# Minibinder variants against a Marinobacter DUF6036 protein

The binder covers a loop-rich surface of a DUF6036 domain-containing protein from Marinobacter. The site takes in an acidic strand and the loop after it, a threonine and leucine patch, and a positively charged helix end leading into a Phe-Pro-Gly loop.

Target sequence: MTEIYRDTPMAKAIFEMFDNLADFLEDRGAKPGSCKAYIFGGCALHLHTNARGSSDLDIELEAMERISPNELVLALDEVFFDDPETGPSSIVFDPNFTPTLAPLHEDYQEDAIWLNRNEEDSPIWVYLVQKVDLAVSKLGRYGDQDIDDIHTLFDHGLSIEEFKYRAEEARKYFPGNLNRLTGNITHVIKTYTK

Starting minibinder, 87 residues: GNYLGYLRIRFVRDLDDEDSGPDLIFDFMNPDGEIERSTLSNEEVDASDPEGAIAALEDRLDELRDEISDDQAAEVLRELKLYLEAQ

In silico complex, binder last:
Amino acid sequence: MTEIYRDTPMAKAIFEMFDNLADFLEDRGAKPGSCKAYIFGGCALHLHTNARGSSDLDIELEAMERISPNELVLALDEVFFDDPETGPSSIVFDPNFTPTLAPLHEDYQEDAIWLNRNEEDSPIWVYLVQKVDLAVSKLGRYGDQDIDDIHTLFDHGLSIEEFKYRAEEARKYFPGNLNRLTGNITHVIKTYTK
Amino acid sequence: GNYLGYLRIRFVRDLDDEDSGPDLIFDFMNPDGEIERSTLSNEEVDASDPEGAIAALEDRLDELRDEISDDQAAEVLRELKLYLEAQ
Repeated sequence: MTEIYRDTPMAKAIFEMFDNLADFLEDRGAKPGSCKAYIFGGCALHLHTNARGSSDLDIELEAMERISPNELVLALDEVFFDDPETGPSSIVFDPNFTPTLAPLHEDYQEDAIWLNRNEEDSPIWVYLVQKVDLAVSKLGRYGDQDIDDIHTLFDHGLSIEEFKYRAEEARKYFPGNLNRLTGNITHVIKTYTK
Repeated sequence: GNYLGYLRIRFVRDLDDEDSGPDLIFDFMNPDGEIERSTLSNEEVDASDPEGAIAALEDRLDELRDEISDDQAAEVLRELKLYLEAQ
């Protein structure tokens, strides 16, 4: 059972950032769904688990029409919110984030969750990558924070069998050290198979 | 990347030959509104010869000059450089 945390202060801030982008796109005459965003990183972790994480908005943005980098940064201006545990916080768009170097199953976009399906007239369709694809994406770096994030995803119902499948398939699309990726996959499987 | 007009960049391995590097594949929308794909083999974008890899991509981007935009071409080159630096 997948539950998405839509009503937290952080979730509302994330959606406010996309509302601002939608306004920008509408002002330029963008058609419904001409822009798609796929949420990764700490924001994706929060939406799946209610975890308090990174203040960065890590997205892959797929647009049929060009948006200049400077205009995009302005449209996705920082949004502030009050976190119940850490107090005043913000979400900042990371224009340098790219999933190209991360391990991902080829269908991660097709399987992503359409968060604003009730707004299909919006020029921006906002997607959340599946828990499994988020977890697999962290295997490329696999630092202490990535390991903690993967643990949090398993605490929120991530299937080890689904992880095994998606991680093995993602090896095909990982340009980094494949032996290290395989070792990281093995470490997760050993940790969560019991 | 994907906000520079349609552009999708992937590095794709042959898992039957895990010792080889990935191919570079990119899909882009040309001026006619059609999606085109270009592929550089792992021999063309060999991380053991990063200067040769960059030159191979630059040659390919020059061949595509009437189809790919300058912004799209610059982004493919940026992603290749990031890949090469990570090796």

All structures and outcomes here are computed, so the rankings reflect predicted interfaces and not measured binding. Each mutant is made from the running best and compared with it, and its edits carry forward only where stated.

## 1. E18D/D71N/Y83R

In the starting binder, Glu18 forms a salt bridge with target Arg171, Asp71 forms another with target Arg66, and Tyr83 rests on target Pro175. The mutant ranks about the same. Both bridges disappear, while binder Arg83 lies against target Leu101 and Pro175. The bridges may be worth little, as is common for charge pairs exposed to water.

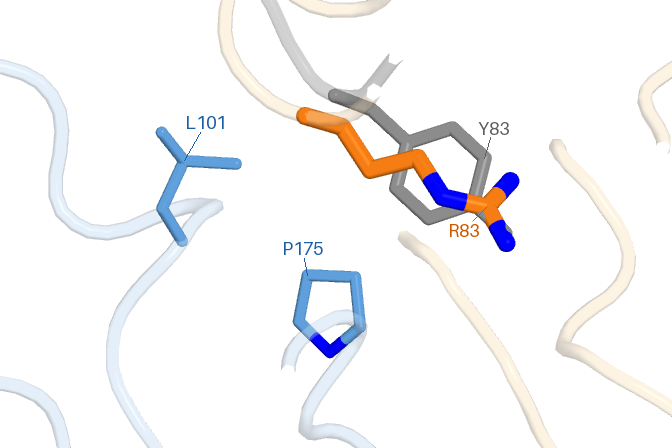
Y83R beside target Leu101 and Pro175, with the old side chain gray, the new one orange and target residues blue. Each close-up shows one of several predicted models, with close polar atoms joined by dashes; the text counts only contacts that most of the models share.

## 2. L4W/R13L

Binder Leu4 grazes target Arg66 and Ile67. Binder Arg13, in a loop, lies against target Lys172 and Leu178 and hydrogen-bonds to the backbone of Lys172, Phe174, Pro175 and Gly176. Predicted binding is much weaker. Binder Trp4 gains a backbone hydrogen bond with target Ile67, but Leu13 keeps none of the arginine's bonds, and binder Glu18 and Pro22 lose their contacts. Loosening of this whole binder loop is the likely cause.

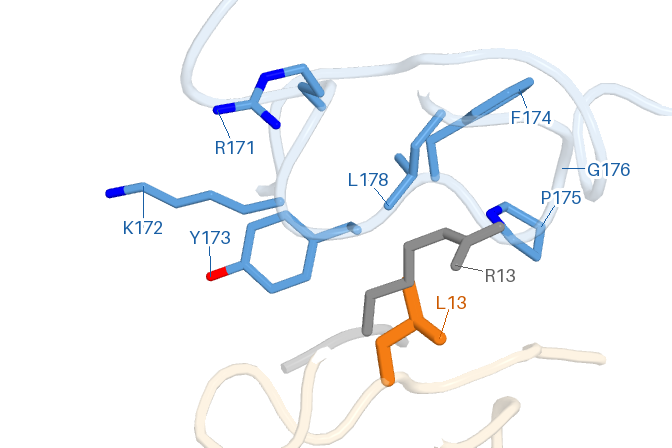
R13L beside target residues Arg171 through Gly176 and Leu178.

## 3. N2Y/I9H/R13W

Binder Asn2 has no lasting contact, Ile9 on the first strand brushes target Thr100, and Arg13 holds the target's Phe-Pro-Gly loop. This mutant ranks far worse. Its placement on the target is too uncertain for contacts to explain the result.

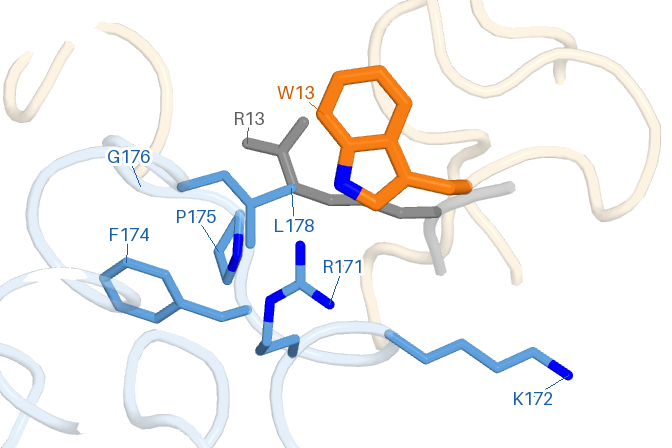
R13W, with the mutant laid onto the earlier design's pose, near target Lys172, Phe174, Pro175 and Gly176.

## 4. G5S/L15I

Binder Gly5 sits lightly against target Ala63 and Met64, while binder Leu15 leans on target Arg171 and Lys172. The pair is predicted to be harmful. Ser5 meets target Arg66, which loses its bridge to binder Asp71. Ile15 shifts to target Lys172 and Tyr173, and binder Val12 parts from Lys172. Branching closer to the backbone may fit this helix end less well, though neither edit is tested alone.

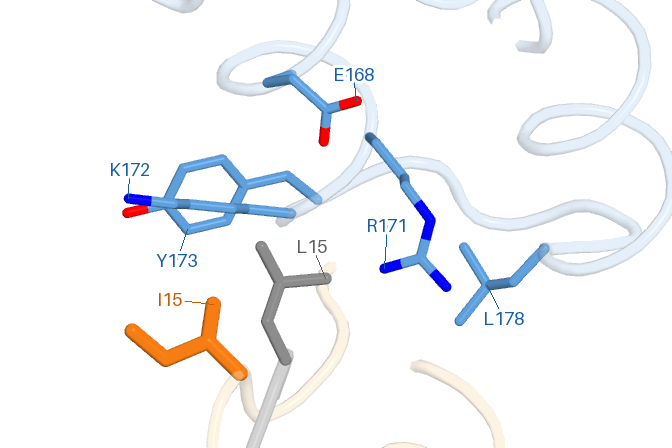
L15I beside target Arg171, Lys172 and Tyr173.

## 5. Y6H/F11L/E18K

Binder Tyr6 touches target Glu62, Phe11 spans target Thr100, Leu101 and Pro175, and Glu18 pairs with target Arg171. The result is a large predicted loss. Leu11 falls short of target Leu101, Lys18 finds no steady partner, and binder Val12 and Arg13 both release target Lys172. The smaller residue at 11 may seat the strand poorly, and a lysine near the basic helix may add repulsion.

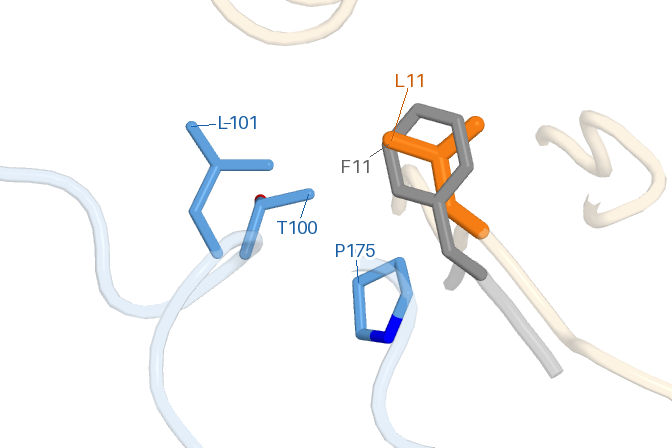
F11L against target Thr100, Leu101 and Pro175.

## 6. I9V/A86M

Binder Ile9 only just reaches target Thr100, and Ala86, on the binder's second helix, has no stable contact. The mutant is a better predicted binder and becomes the running best. Val9 settles against target Thr100 and hydrogen-bonds to it through its own backbone. Met86 reaches target Leu101, Phe174, Pro175 and Gly176, and binder Leu82 also meets Leu101. The long, flexible methionine plausibly covers nonpolar surface that alanine leaves open, though either edit could contribute.

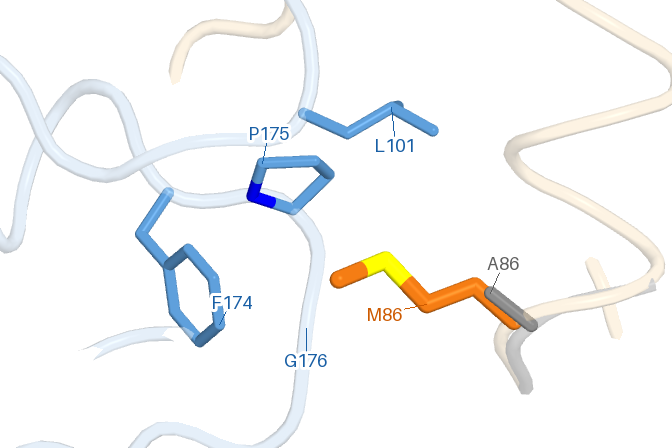
A86M beside target Leu101, Phe174, Pro175 and Gly176.

## 7. Y3Q/F11V/P22A

Binder Tyr3 contacts target Leu61 and Leu72 and bonds to the backbone of target Pro95. Binder Phe11 covers target Thr100, Leu101 and Pro175, sharing the proline with binder Pro22. Predicted binding is far weaker. Gln3 moves to target Arg66, Ile67 and Ser68, Val11 retains only Pro175, and Ala22 drops out of contact. Thinner nonpolar packing in several places is a likely explanation.

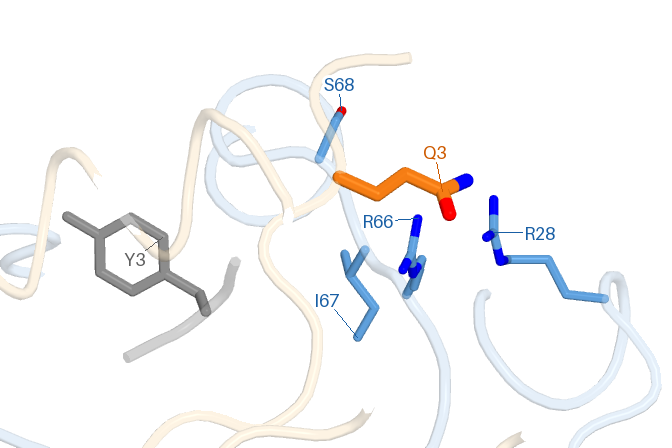
Y3Q, with the old binder laid onto the new pose, near target Arg66, Ile67 and Ser68.

## 8. S20A/E79I

Binder Ser20 is a loop residue with no regular partner, while Glu79 on the second helix lies against target Thr98 and Thr100, hydrogen-bonding to the latter. The mutant ranks better, and both edits carry forward. Ala20 stays out of contact, Ile79 rests on target Thr100, and binder Arg78 now meets target Asn96. Threonine has a methyl group as well as a hydroxyl, so isoleucine may cover it without the cost of burying a charge.

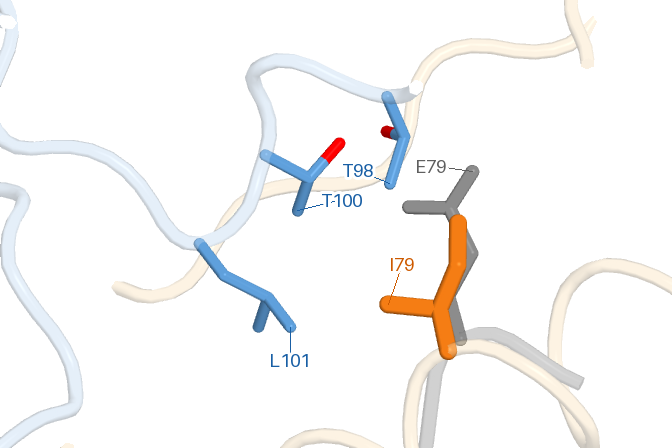
E79I beside target Thr98, Thr100 and Leu101.

## 9. F11Y/L15R

Binder Phe11 lies across target Thr100, Leu101 and Pro175, and binder Leu15 against target Arg171 and Lys172. The edits are predicted to be harmless, with no clear gain. Tyr11 keeps the ring's contacts, which suggests there is room for a hydroxyl. New salt bridges join binder Arg15 to target Glu169 and binder Arg8 to target Glu62 without lifting the rank.

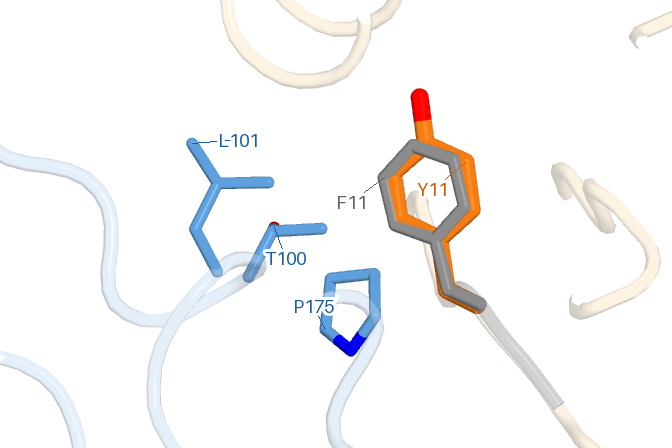
F11Y against target Thr100, Leu101 and Pro175.

## 10. R13H/D71E/M86Q

Binder Arg13 and Met86 both engage the target's Phe-Pro-Gly loop, and binder Asp71 pairs with target Arg66. This is a poorer predicted binder. His13 keeps the bonds to target Lys172 and Phe174 but not those to Pro175 and Gly176. Binder Glu71 merely skims Arg66, and Gln86 hardly reaches target Leu101. A reduced hold on the target loop from both 13 and 86 probably accounts for the loss.

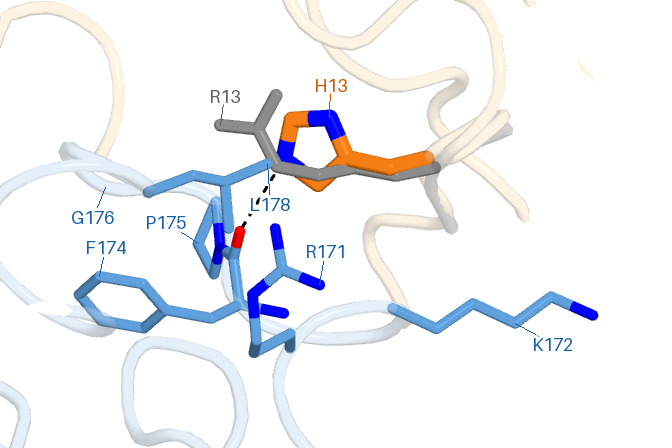
R13H near target Lys172, Phe174, Pro175, Gly176 and Leu178.

## 11. N2S/V12L

Binder Asn2 now shares a backbone hydrogen bond with target Leu61 and touches Glu62, and binder Val12 sits on target Lys172 and Tyr173. Predicted binding is essentially unchanged. Ser2 keeps the backbone bond and adds one to target Ala63, while Leu12 has the same partners as valine. Both positions seem to accept conservative changes.

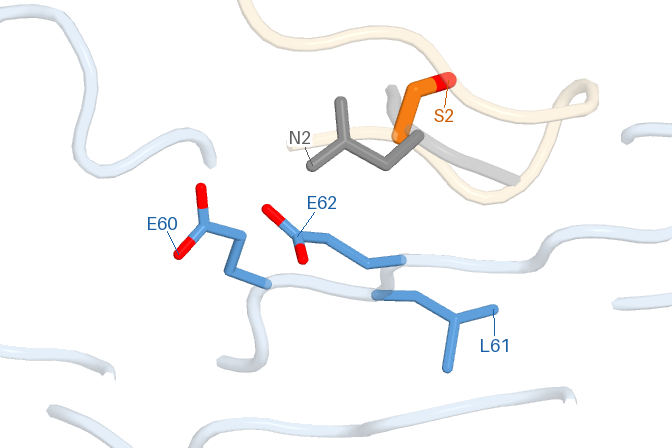
N2S beside target Glu60, Leu61 and Glu62.

## 12. Y3I/D71N

Binder Tyr3 lies against target Leu61, Pro69 and Leu72 and bonds to the backbone of Ile67 and Pro95. Binder Asp71 bridges to target Arg66. The mutant ranks level with the running best. Ile3 has only glancing contact with target Arg66 and Ile67, and Asn71 moves onto target Pro69. Despite its many partners, the tyrosine appears dispensable, which points toward positions 11 and 22 for the loss in mutant 7.

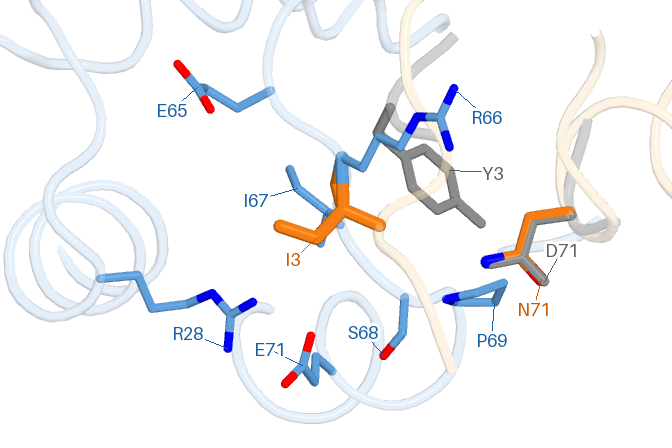
Y3I/D71N, with the old binder laid onto the new pose, near target Arg66, Ile67 and Pro69.

## 13. R13F/P22S/Y83Q

Binder Arg13 bonds to the target backbone around Pro175, and binder Pro22 and Tyr83 press on that proline. Together the edits are a predicted loss. Phe13 stays on target Lys172 and Leu178, but its ring cannot donate the arginine's hydrogen bonds. Ser22 loses contact and binder Phe11 leaves target Leu101. A new bond from Gln83 to the target Pro175 backbone apparently does not compensate.

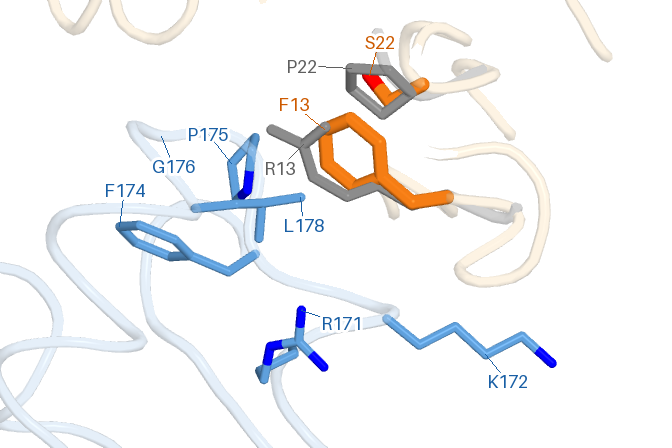
R13F/P22S near target Lys172, Phe174, Pro175 and Leu178.

## 14. Y3V/G5Q/R13T

Binder Tyr3 contacts target Leu61, Ile67, Pro69, Leu72 and Pro95, Gly5 skirts the target loop around Arg66, and Arg13 grips the target backbone at Lys172 and Phe174 through Gly176. Predicted binding stays about the same. Val3 nearly leaves the target, and Thr13 keeps just the backbone bond to Lys172. New packing of binder Gln5 on target Arg66 and binder Leu4 on target Ile67 may offset this, but the contacts do not fully explain the tie. Arginine at 13 is evidently replaceable in some settings.

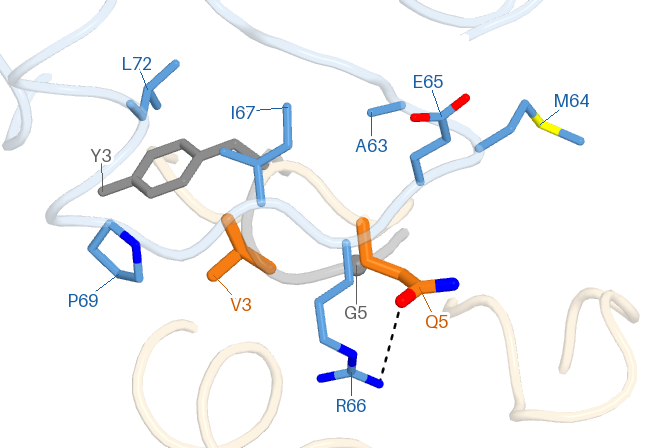
Y3V/G5Q near target Ala63, Arg66, Ile67, Pro69 and Leu72.

## 15. G5K/R13W/M86P

Binder Gly5 lies close to target Arg66, Arg13 bonds to the target's Phe-Pro-Gly loop, and Met86 covers that loop and target Leu101. The combination is predicted to be very harmful. Lys5 puts a positive charge beside Arg66, Trp13 lacks the bonds to target Pro175 and Gly176, and Pro86 makes no lasting contact. Repulsion, lost packing and proline's tendency to disrupt helices could all play a part.

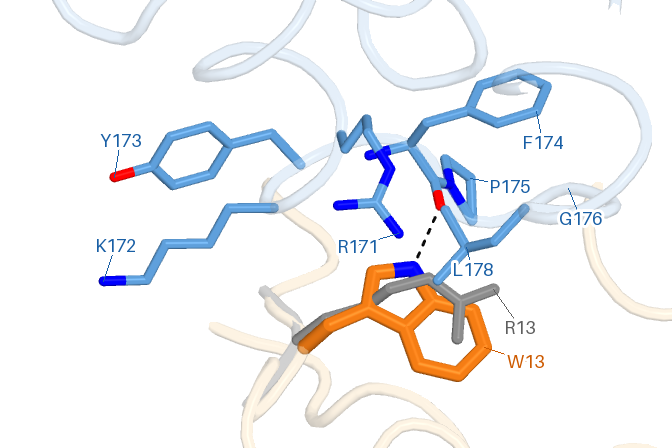
R13W beside target residues Arg171 through Gly176 and Leu178.

## 16. Y6V/F11S/L82W

Binder Tyr6 pairs its backbone with target Ala63, Phe11 covers target Thr100, Leu101 and Pro175, and binder Leu82 adjoins Leu101. The mutant ranks worse. Val6 keeps the backbone bond. Ser11 bonds to the backbone of target Tyr173 but gives up Thr100 and Leu101, while binder Trp82 spreads over target Asn96, Thr98 and Leu101. The added contacts seemingly cannot replace a ring at 11.

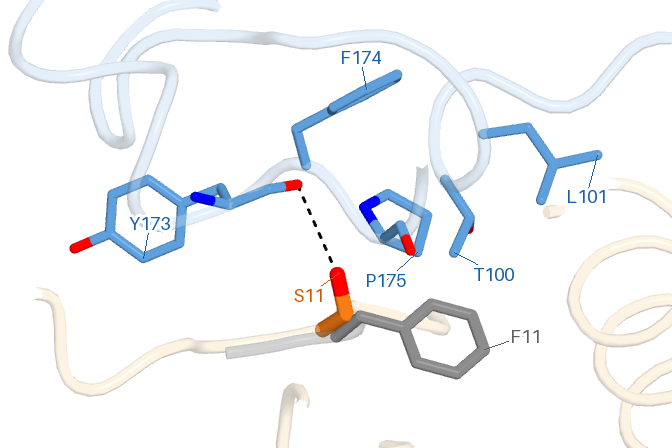
F11S near target Thr100, Leu101, Tyr173 and Pro175.

## 17. Y6F/F11W/D71A

Binder Tyr6 holds target Ala63 through its backbone, Phe11 sits on target Thr100, Leu101 and Pro175, and Asp71 pairs with target Arg66. Predicted binding is stronger, and the edits are kept. Phe6 retains the bond and adds packing on target Glu62 and Met64. Trp11 lies on target Leu101 and Pro175, and Ala71 trades the salt bridge for contact with target Pro69. Binder Leu4 gains a backbone bond to target Ile67, and binder Arg8 a bridge to target Glu62. A closer nonpolar fit is plausible, but no single edit can take the credit.

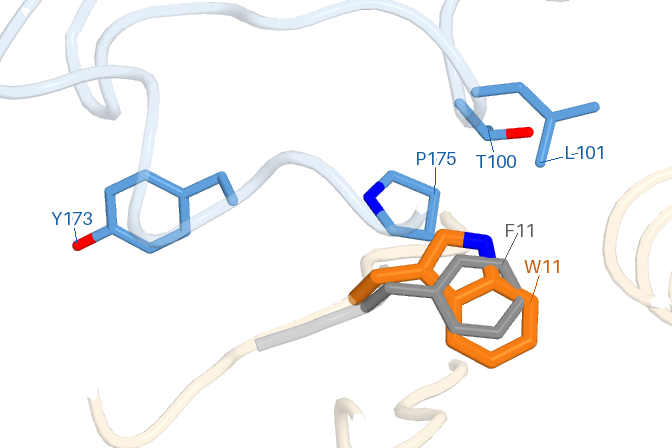
F11W near target Thr100, Leu101, Tyr173 and Pro175.

## The final design and what the predictions favor

Mutant 17 is the overall best. It combines I9V/A86M, S20A/E79I and Y6F/F11W/D71A, ranks far better than the start, and has a confidently predicted interface.

Final sequence: GNYLGFLRVRWVRDLDDEDAGPDLIFDFMNPDGEIERSTLSNEEVDASDPEGAIAALEDRLDELRDEISDAQAAEVLRILKLYLEMQ

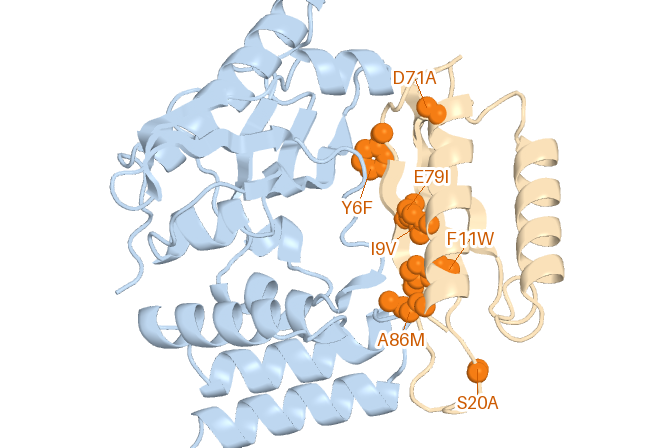
The final complex, with the target pale blue, the binder pale orange and side chains that differ from the start as orange spheres.

Every mutant combines edits, so preferences at single positions are inferences. The predictions chiefly favor nonpolar cover over target Thr100, Leu101 and Pro175. Binder position 11 does best with an aromatic ring, as every mutant with leucine, valine or serine there ranks worse. Methionine at binder 86, isoleucine at 79 and valine at 9 accompany gains, while mutants that replace binder Met86 or Pro22 all lose ground.

At binder 13, the favored residue is arginine, whose side chain can donate hydrogen bonds to the backbone of the target's Phe-Pro-Gly loop. Threonine is tolerated in one combination, but leucine, histidine, phenylalanine and tryptophan appear only in predicted losses. Along the target's acidic strand and the next loop, the best design uses backbone bonds from binder Leu4 and Phe6, plus salt bridges from binder Arg8 and Arg10 to target Glu62 and Glu60.

Binder Tyr3 and the salt bridges of binder Glu18 and Asp71 look optional. The predictions favor avoiding lysine at binder 5 or 18, near target arginines, along with proline at 86, bulky nonpolar residues at 13 and loss of the ring at 11.